# Three Helices on a Helical Target: A Worked Example in Interface Design

## The target and its site

The target is a DNA-binding domain-containing protein from Eubacteriales, and the sequence used here may be only one domain of it.

Target sequence: MQKPINSIEVESVLKNISQSLILKRTVEKVQSLFNTNLSFNSSPVQDEKYWLPKLKTILQKLGIIGEIGSKDIITIINYMMENGETLENSTLNELCSKFTDNPKSMEQRMRRAANTGMINLANLGLEDYSNDVFTEYSTNLYNFEQVRKEMDYIRGKSCKHGNVKIKNFLNSIMLYIQD

The binder is a minibinder of 77 residues, built around three helices joined by short loops.

Starting binder sequence: SSPEEEGKRRMLRLMRWLFRKVKKEDDVELIRRVVDIYSDLEQEPAFRDMARFLRRNAERVLRRAERRARRRGGGSQ

Co-folded model of the target and the binder:
């Protein structure tokens, strides 16, 4: 059984990284936060890959878990979570290059999977606007205006598809799995 | 793995844990303190990317909490 995060995690950070004045100050601020808020004193330390079940559920509900690009999405998200690299300073091409000699192909597979997920949401919404997957994911994982645009395309009201920006999709997943 | 890499993993885990706590928080001051923690970590190269990502998103949580606090208090002014 693991000890509460406030003491064990702080002590582990101090032992396992280079000392710097900023990191010492950060640890002191975290300790102060725990001392003043009881809700921060609870919850055990999570396994390193607690997000993988959540991620797989998202991909299943989007109907894209069977896509080759979904394996690529899992690979990239897992790398970002494990290594603290994000799309804030790294391009998707740079991240993909760590896993393949053809990062452009990997990116395209992920773009196609994300786009298929948006199309699937649009179809769910057209069948039932109150569908739980549609209402939850159309705004949390996608730009709702683009989902609506795709719905209009499917209904024949427009000649234009909705657009999916893969960087925004990956960032939305990063936030969603934090819960 | 090296002790330094293990320390990095543990700090990243702490940073993510703090974010999970703040997502459900209504206490504006506690959210501000977590934002400040991420701002410090953003100055360290090893944590800059994740800290910036988490700070920007914690600031969105902060703005929502501030709006909710104003709505609850604004009717009595």
């Amino acid at each position: 059984m693991q000890k509460p995060i406030n003491s064990i995690e702080v002590e582990s950070v101090l032992k396992n990284i280079s000392q710097s004045l900023i990191l010492k100050r950060t640890v002191e601020k975290v300790q102060s936060l725990f001392n003043t808020n009881l809700s921060f004193n609870s919850s055990p330390v999570q396994d390193e890959k607690y997000w993988l079940p959540k991620l797989k559920t998202i991909l299943q509900k989007l109907g894209i878990i069977g896509e080759i690009g979904s394996k690529d999405i899992i690979t990239i998200i897992n790398y970002m979570m494990e290594n603290g690299e994000t799309l804030e300073n790294s391009t998707l091409n740079e991240l993909c290059s760590k896993f393949t000699d053809n990062p452009k192909s990997m990116e395209q597979r992920m773009r196609r999977a994300a786009n298929t997920g948006m199309i699937n949401l649009a179809n769910l919404g057209l069948e039932d606007y109150s569908n739980d997957v549609f209402t939850e994911y159309s705004t949390n994982l996608y730009n709702f205006e683009q989902v609506r645009k795709e719905m209009d395309y499917i209904r024949g009201k427009s000649c234009k598809h909705g657009n999916v920006k893969i960087k925004n999709f990956l960032n939305s997943i990063m936030l969603y799995i934090q819960d | 793995s090296s002790p330094e890499e293990e320390g990095k993993r543990r700090m990243l885990r702490l940073m993510r844990w703090l974010f999970r706590k703040v997502k459900k928080e209504d206490d504006v001051e506690l959210i501000r303190r977590v934002v400040d923690i991420y701002s410090d970590l953003e100055q360290e190269p090893a944590f800059r990317d994740m800290a910036r990502f988490l700070r920007r998103n914690a600031e969105r949580v902060l703005r929502r909490a501030e709006r909710r606090a104003r709505r609850r208090g604004g009717g009595s002014q």

The site on the target has three regions. The first is a largely nonpolar surface, formed by helical residues such as Ile22, Leu23, Val27, Val30 and Phe34 together with Phe40 and Val45 from a nearby loop. The second is a more polar stretch running from Met80 to Asn89. The third is the chain's C-terminal end, where Met174 and Leu175 lead to Gln178 and the acidic Asp179. A binder lying across all three has to offer oily side chains in one place and polar or charged ones in another.

Every structure and every binding effect described below is a prediction from computed models, not a measurement. Each mutant is compared with the running best, the design that has fared best up to that point.

## Helix 3 and the Gly84–Asn89 loop

The first mutant carries one substitution, Asp49Tyr, near the start of the binder's helix 3. In the starting design, Asp49 touches the target's Glu85, Thr86 and Asn89. Its backbone hydrogen-bonds to Thr86, and its side chain hydrogen-bonds to Asn89. Variant Asp49Tyr, scored against the target: a large predicted loss in affinity. The starting design remains the running best. The model gives Tyr49 no reliable position, so its new contacts cannot be described. A plausible reason is that tyrosine, larger and uncharged, cannot replace the small acidic side chain that bonded to Asn89.

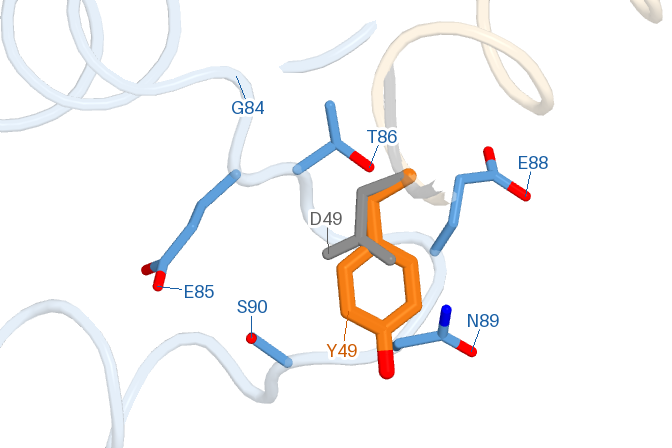
Asp49Tyr near target residues Gly84, Glu85, Thr86, Glu88, Asn89 and Ser90, with the old side chain in gray, the new one in orange and the target's residues in blue; the variant is laid onto the earlier design's pose. Dashes in these pictures mark polar contacts in a single prediction; some don't hold up in repeat predictions, and the text doesn't count them.

The next mutant combines Leu41Trp with Asp49Tyr. Leu41, on helix 2, rests against the target's Thr26, while Asp49 makes the contacts just described. Consequence of Leu41Trp with Asp49Tyr: binding is predicted to weaken, and the running best stands. Neither new side chain is placed with confidence. The loss of Asp49 may again be responsible, but the pair does not show what Trp41 does by itself.

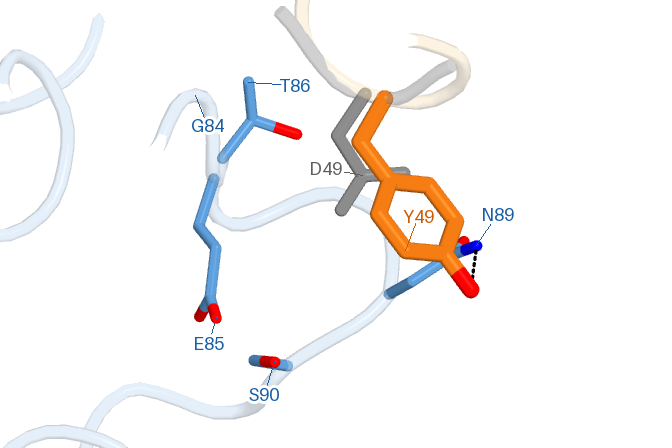
Asp49Tyr, from the mutant that also carries Leu41Trp, near target residues Gly84, Glu85, Thr86, Asn89 and Ser90.

## Position 10 on helix 1, positions 53 and 57 on helix 3

This mutant pairs Arg10Phe, on helix 1, with Phe53Ile, on helix 3. Arg10 hydrogen-bonds to the target's Ser12 and lies against it. Phe53 touches Thr86, Asn171, Met174 and Leu175. It is the Arg10Phe and Phe53Ile variant whose binding is assessed here, and that binding is predicted to be stronger than that of the running best. Both substitutions are carried forward. Phe10 now meets Val13 and Leu14 of the target, and Ile53 touches Leu175 and Gln178. One likely contribution is the exchange of a charged side chain for an aromatic one beside nonpolar neighbors, though the two changes came together and neither can take the credit alone.

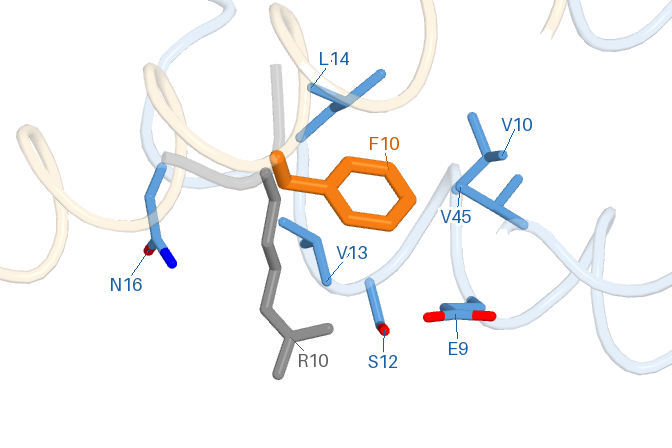
Arg10Phe near target residues Glu9, Val10, Ser12, Val13, Leu14, Asn16 and Val45.

A single substitution follows at the same helix 3 position, Ile53Leu. Ile53 rests on the target's Leu175 and Gln178. Variant Ile53Leu, scored against the target: essentially no predicted change in affinity. The running best keeps Ile53. Leu53 touches Thr86 and Leu175, and the whole pose shifts somewhat. The two side chains are equally nonpolar and almost the same size, which probably explains why the exchange matters so little.

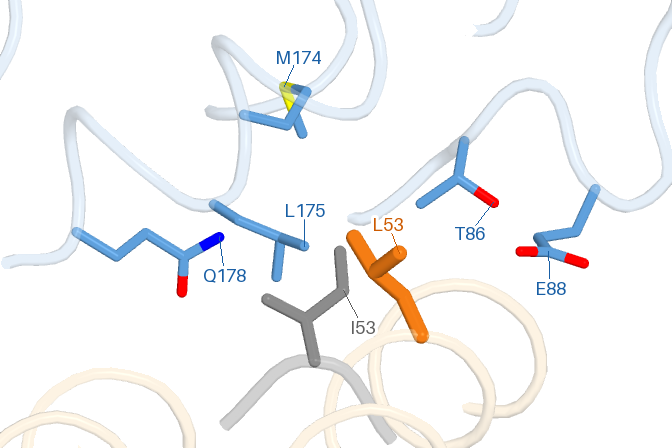
Ile53Leu near target residues Thr86, Glu88, Met174, Leu175 and Gln178.

The next mutant joins Phe10Glu with Asn57Arg. Phe10 lies against the target's Val13 and Leu14. Asn57, farther along helix 3, uses its side chain to hydrogen-bond to the backbone of Gln178 and also touches Asp179. Consequence of Phe10Glu with Asn57Arg: predicted binding is greatly weakened, and the running best is unchanged. Arg57 gains a salt bridge with Asp179, while Glu10 sits against Leu23 and the pose shifts. The new salt bridge evidently does not compensate for the rest. Putting a negative charge beside a nonpolar residue is a likely cost, but the pair leaves the shares unsettled.

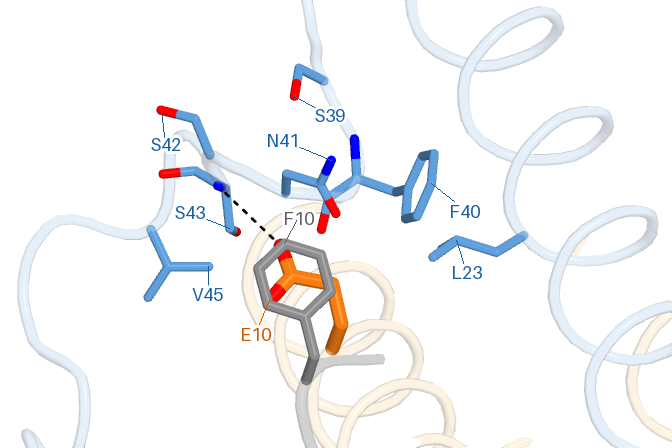
Phe10Glu, from the mutant that also carries Asn57Arg, near target residues Leu23, Ser39, Phe40, Asn41, Ser42, Ser43 and Val45.

## The two ends of helix 1

Near the far end of helix 1, this mutant carries Lys23Ile. The side chain of Lys23 hydrogen-bonds to the backbone of the target's Asp179, although it also lies close to Lys54, which has the same charge. It is the Lys23Ile variant whose binding is assessed here, and that binding is predicted to be far weaker than that of the running best. Lys23 stays. Ile23 has only a marginal contact with Asp179. Isoleucine can neither form that hydrogen bond nor offer a positive charge near the acidic residue, and this seems to outweigh any relief from the neighboring lysine.

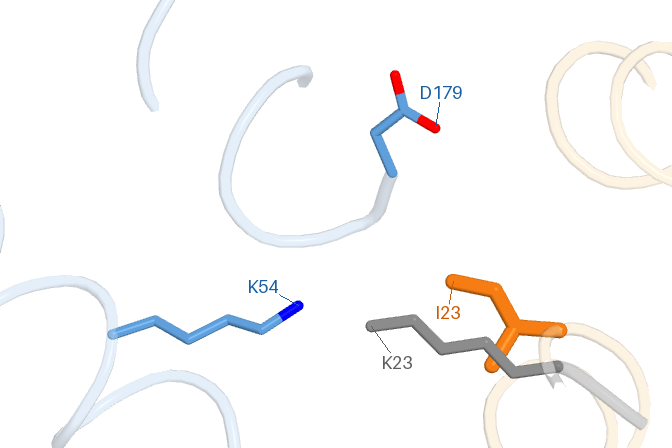
Lys23Ile near target residues Lys54 and Asp179.

At the other end of helix 1, the substitution is Gly7Ala. Gly7 makes only faint contact with the target's Val13, Leu14 and Ile17. Variant Gly7Ala, scored against the target: a predicted gain in affinity. Ala7 is carried forward into the new running best. Ala7 itself has no steady contact with the target, so direct contact does not explain the result. The pose shifts, however, and Phe10 now lies against Leu23 and Val45 while Met11 reaches Ile22. Alanine generally suits a helix better than glycine does, so the effect may be an indirect one, through the helix itself.

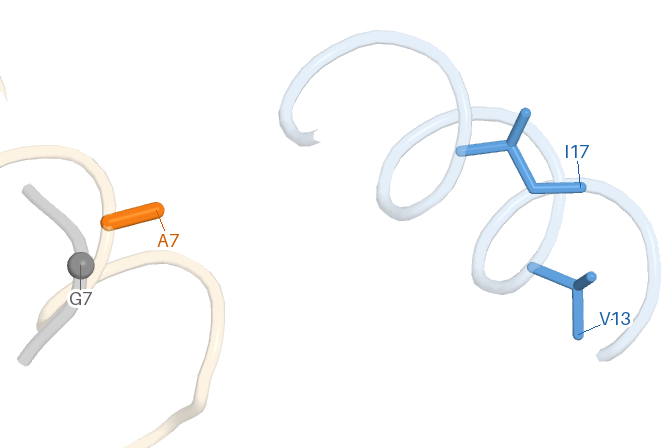
Gly7Ala near target residues Val13 and Ile17.

## Helix 3 at Gln178, and the outer faces of helices 1 and 2

The next mutant carries Asn57His. The side chain of Asn57 hydrogen-bonds to the backbone of the target's Gln178. Consequence of Asn57His: binding is predicted to weaken, so Asn57 is retained. His57 hydrogen-bonds to the backbone of Leu175 instead and touches Leu175, Gln178 and Asp179. Those contacts look at least as full as the old ones, so they do not explain the loss. Elsewhere, Trp17 of the binder gives up its contact with Phe34.

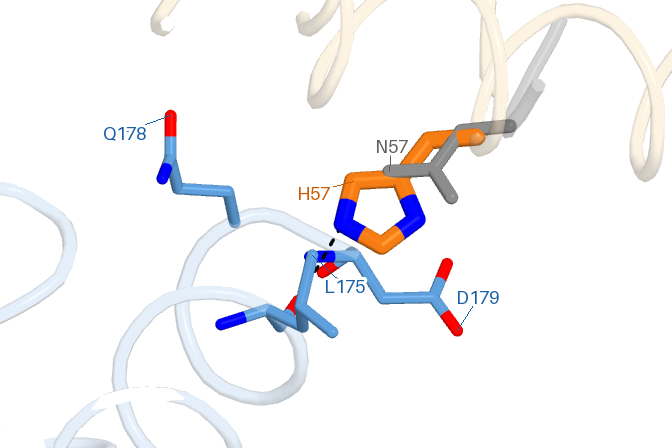
Asn57His near target residues Leu175, Gln178 and Asp179.

This mutant combines Arg9His on helix 1 with Leu30Met on helix 2. Arg9 only grazes the target's Glu82 and Asn83, and Leu30 rests on Leu33. It is the Arg9His and Leu30Met variant whose binding is assessed here, and that binding is predicted to be about on par with that of the running best. Neither substitution is carried forward. His9 grazes the same two residues, and Met30 touches Leu33 and Phe34. Leucine and methionine are both nonpolar and of similar size, which fits the small effect.

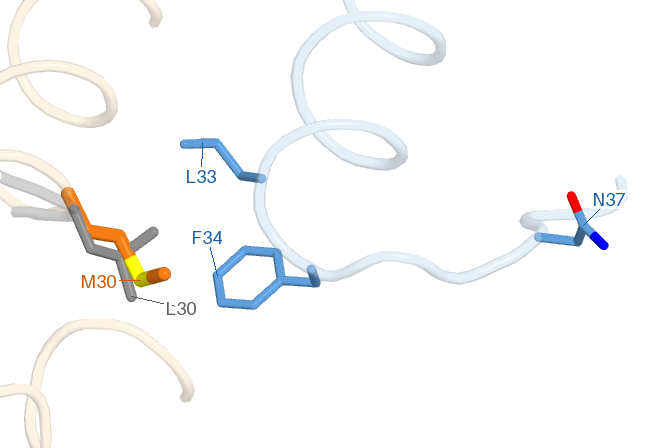
Leu30Met, from the mutant that also carries Arg9His, near target residues Leu33, Phe34 and Asn37.

## The nonpolar surface under helix 1

Here Leu14Val, in the middle of helix 1, is paired with Ile53Met. Leu14 lies against the target's Thr26, Val27 and Val30, while Ile53 touches Leu175 and Gln178. Variant Leu14Val with Ile53Met, scored against the target: a predicted loss in affinity. The running best is kept. Met53 reaches more of the target, touching Thr86, Asn171, Met174 and Leu175, but Val14 keeps only a slight contact with Val30. The pose shifts as well. Valine's smaller side chain may leave the surface less well covered, though the pair does not isolate this.

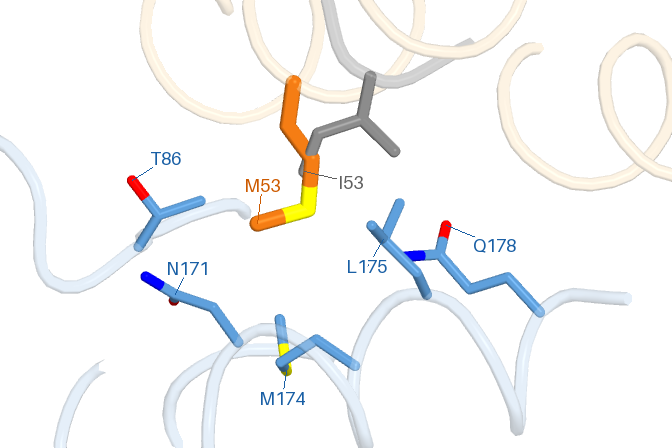
Ile53Met, from the mutant that also carries Leu14Val, near target residues Thr86, Asn171, Met174, Leu175 and Gln178.

The next mutant joins Lys23Leu with Leu41Ile. Lys23 again hydrogen-bonds through its side chain to the backbone of Asp179, close to Lys54, and Leu41 makes light contact with Ile22 and Thr26. Consequence of Lys23Leu with Leu41Ile: predicted binding is greatly weakened, and neither substitution is kept. Leu23 has no steady contact with the target, while Ile41 rests on Ile22. As with isoleucine at position 23, the loss of the lysine's charge and hydrogen bond is a likely cause. The part played by Ile41 remains open.

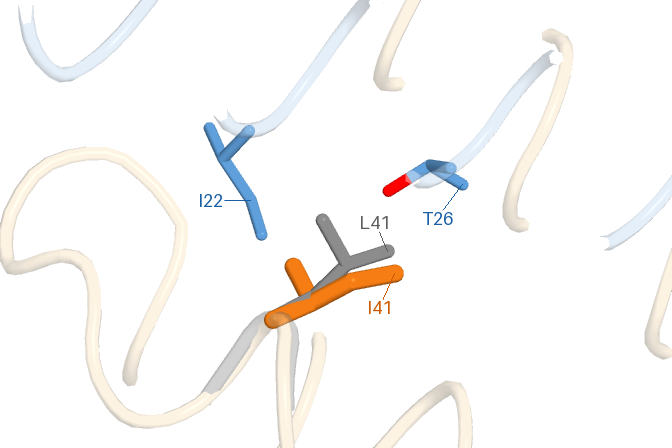
Leu41Ile, from the mutant that also carries Lys23Leu, near target residues Ile22 and Thr26, with the old binder laid onto the new pose.

This mutant changes two helix 1 positions, with Phe10Met and Leu14Asn. Phe10 lies against the target's Leu23 and Val45, and Leu14 against Thr26, Val27 and Val30. It is the Phe10Met and Leu14Asn variant whose binding is assessed here, and that binding is predicted to be far weaker than that of the running best. Phe10 and Leu14 remain. Neither Met10 nor Asn14 holds a steady contact, and the pose shifts. A polar asparagine facing valines is a probable liability, but the loss cannot be divided between the two positions.

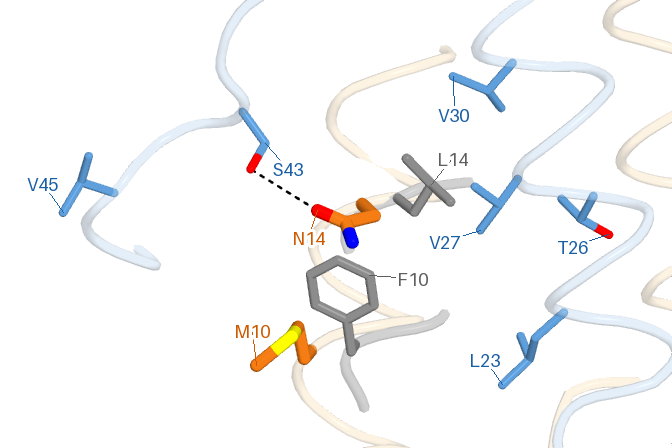
Phe10Met and Leu14Asn near target residues Leu23, Thr26, Val27, Val30, Ser43 and Val45.

## The target's C-terminal end

The next mutant pairs Phe19Tyr, on helix 1, with Asn57His, on helix 3. Phe19 only grazes the target's Gln178 and Asp179, and Asn57 hydrogen-bonds to the backbone of Gln178. Variant Phe19Tyr with Asn57His, scored against the target: a predicted gain in affinity. Both substitutions enter the running best. Tyr19 hydrogen-bonds to Asp179 and rests against it, while His57 hydrogen-bonds to the backbone of Leu175 and touches Gln178 and Asp179. Asn57His alone was predicted to weaken this same parent, so Tyr19 appears to make the difference in this pairing, probably because its hydroxyl adds a polar group beside an acidic residue. Phe19Tyr by itself is untested.

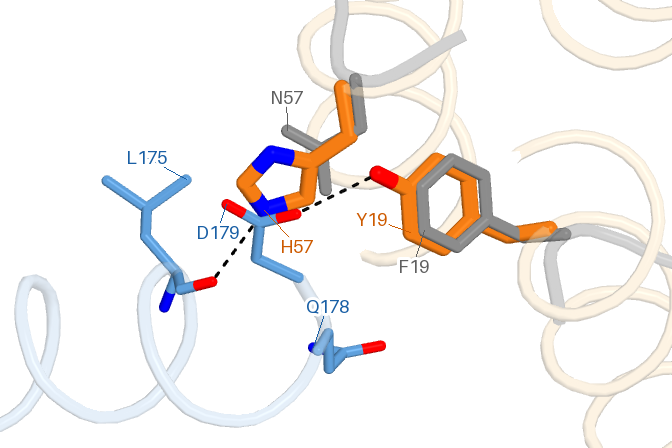
Phe19Tyr and Asn57His near target residues Leu175, Gln178 and Asp179.

This mutant carries Tyr19Leu and Lys23Met. Tyr19 hydrogen-bonds to Asp179, and the side chain of Lys23 hydrogen-bonds to that residue's backbone. Consequence of Tyr19Leu with Lys23Met: predicted binding is greatly weakened, and the running best stands. Neither Leu19 nor Met23 keeps a steady contact. The pose shifts, and Phe10 moves from Leu23, Ser39 and Phe40 to Glu9, Val10 and Val13. Two nonpolar side chains replace two polar partners of Asp179, which probably accounts for much of the loss, without showing which matters more.

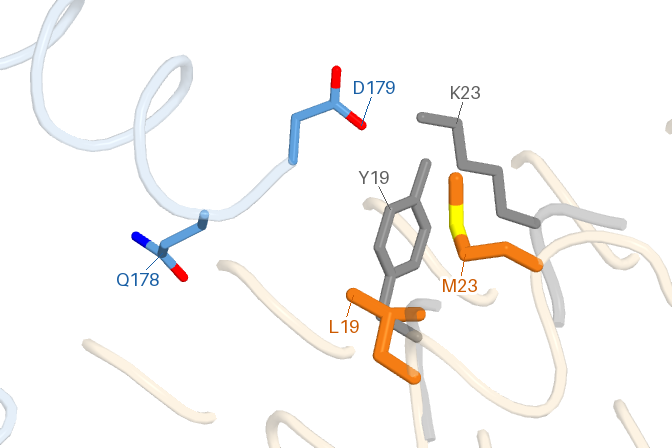
Tyr19Leu and Lys23Met near target residues Gln178 and Asp179.

The next mutant combines Lys8Thr, on helix 1, with Ile53Leu. The side chain of Lys8 hydrogen-bonds to the backbone of the target's Asn83, and Ile53 touches Leu175 and Gln178. It is the Lys8Thr and Ile53Leu variant whose binding is assessed here, and that binding is predicted to be far weaker than that of the running best. Neither substitution is kept. Thr8 only grazes Ile17, while Leu53 touches the same residues as Ile53. Because Ile53Leu alone made little difference in an earlier parent, suspicion falls on the loss of the long, charged lysine, though the pair does not prove it.

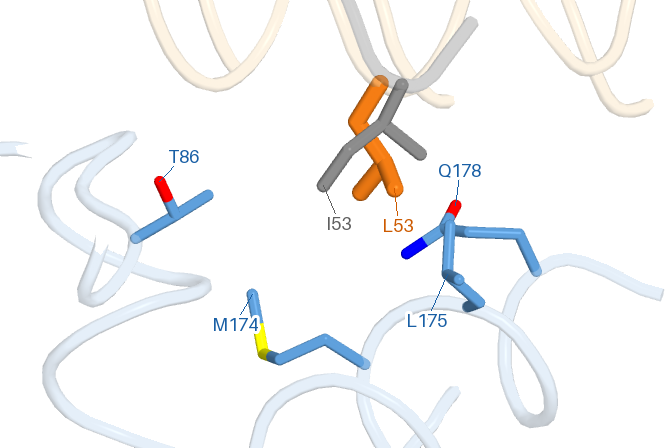
Ile53Leu, from the mutant that also carries Lys8Thr, near target residues Thr86, Met174, Leu175 and Gln178.

## The final design

The overall best design is the one that gained Tyr19 and His57. It differs from the start by Gly7Ala, Arg10Phe, Phe19Tyr, Phe53Ile and Asn57His, and its predicted binding is far stronger than that of the starting design.

Final binder sequence: SSPEEEAKRFMLRLMRWLYRKVKKEDDVELIRRVVDIYSDLEQEPAFRDMARILRRHAERVLRRAERRARRRGGGSQ

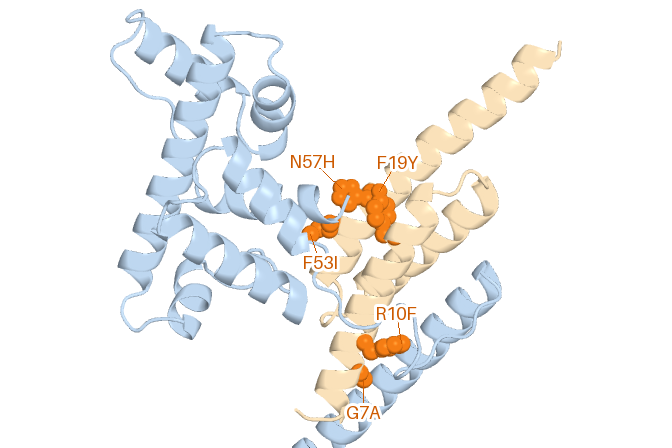
The whole final complex, with the target in pale blue, the binder in pale orange and the side chains that differ from the start shown as orange spheres.

## What this target wants from a binder

The predictions favor a helix 1 that is nonpolar where it crosses the target's oily surface. Position 10 does best with phenylalanine, which in the final model touches Leu23, Ser39, Phe40 and Val45; glutamate and methionine there both belong to much weaker mutants, each alongside a second change. Position 14 favors leucine over valine or asparagine, with the same reservation.

Around Asp179, the predictions favor polar side chains and a positive charge. Lysine at position 23 is the clearest case: isoleucine alone is strongly unfavorable, and leucine and methionine appear only in mutants that fare equally badly. Tyrosine at position 19 looks valuable, especially beside His57, whereas His57 without it is predicted to be a step backward.

On the polar stretch, Asp49 should stay acidic, since tyrosine is harmful there by itself. Lys8, which bonds to the backbone of Asn83, is also best kept, though on less certain evidence. Position 53 needs a nonpolar side chain of moderate size; isoleucine serves, and leucine is a near equal when tested alone. Positions 9 and 30 seem tolerant of the one paired change tried, and position 41 remains unresolved.

What to avoid, then, is a charged or polar side chain against the valines and leucines, or an oily one where Asp179 or the Asn83–Asn89 stretch offers a hydrogen bond. Added contacts alone are a poor guide: Arg57 gains a salt bridge and Met53 touches more residues, yet both belong to mutants predicted to bind less well.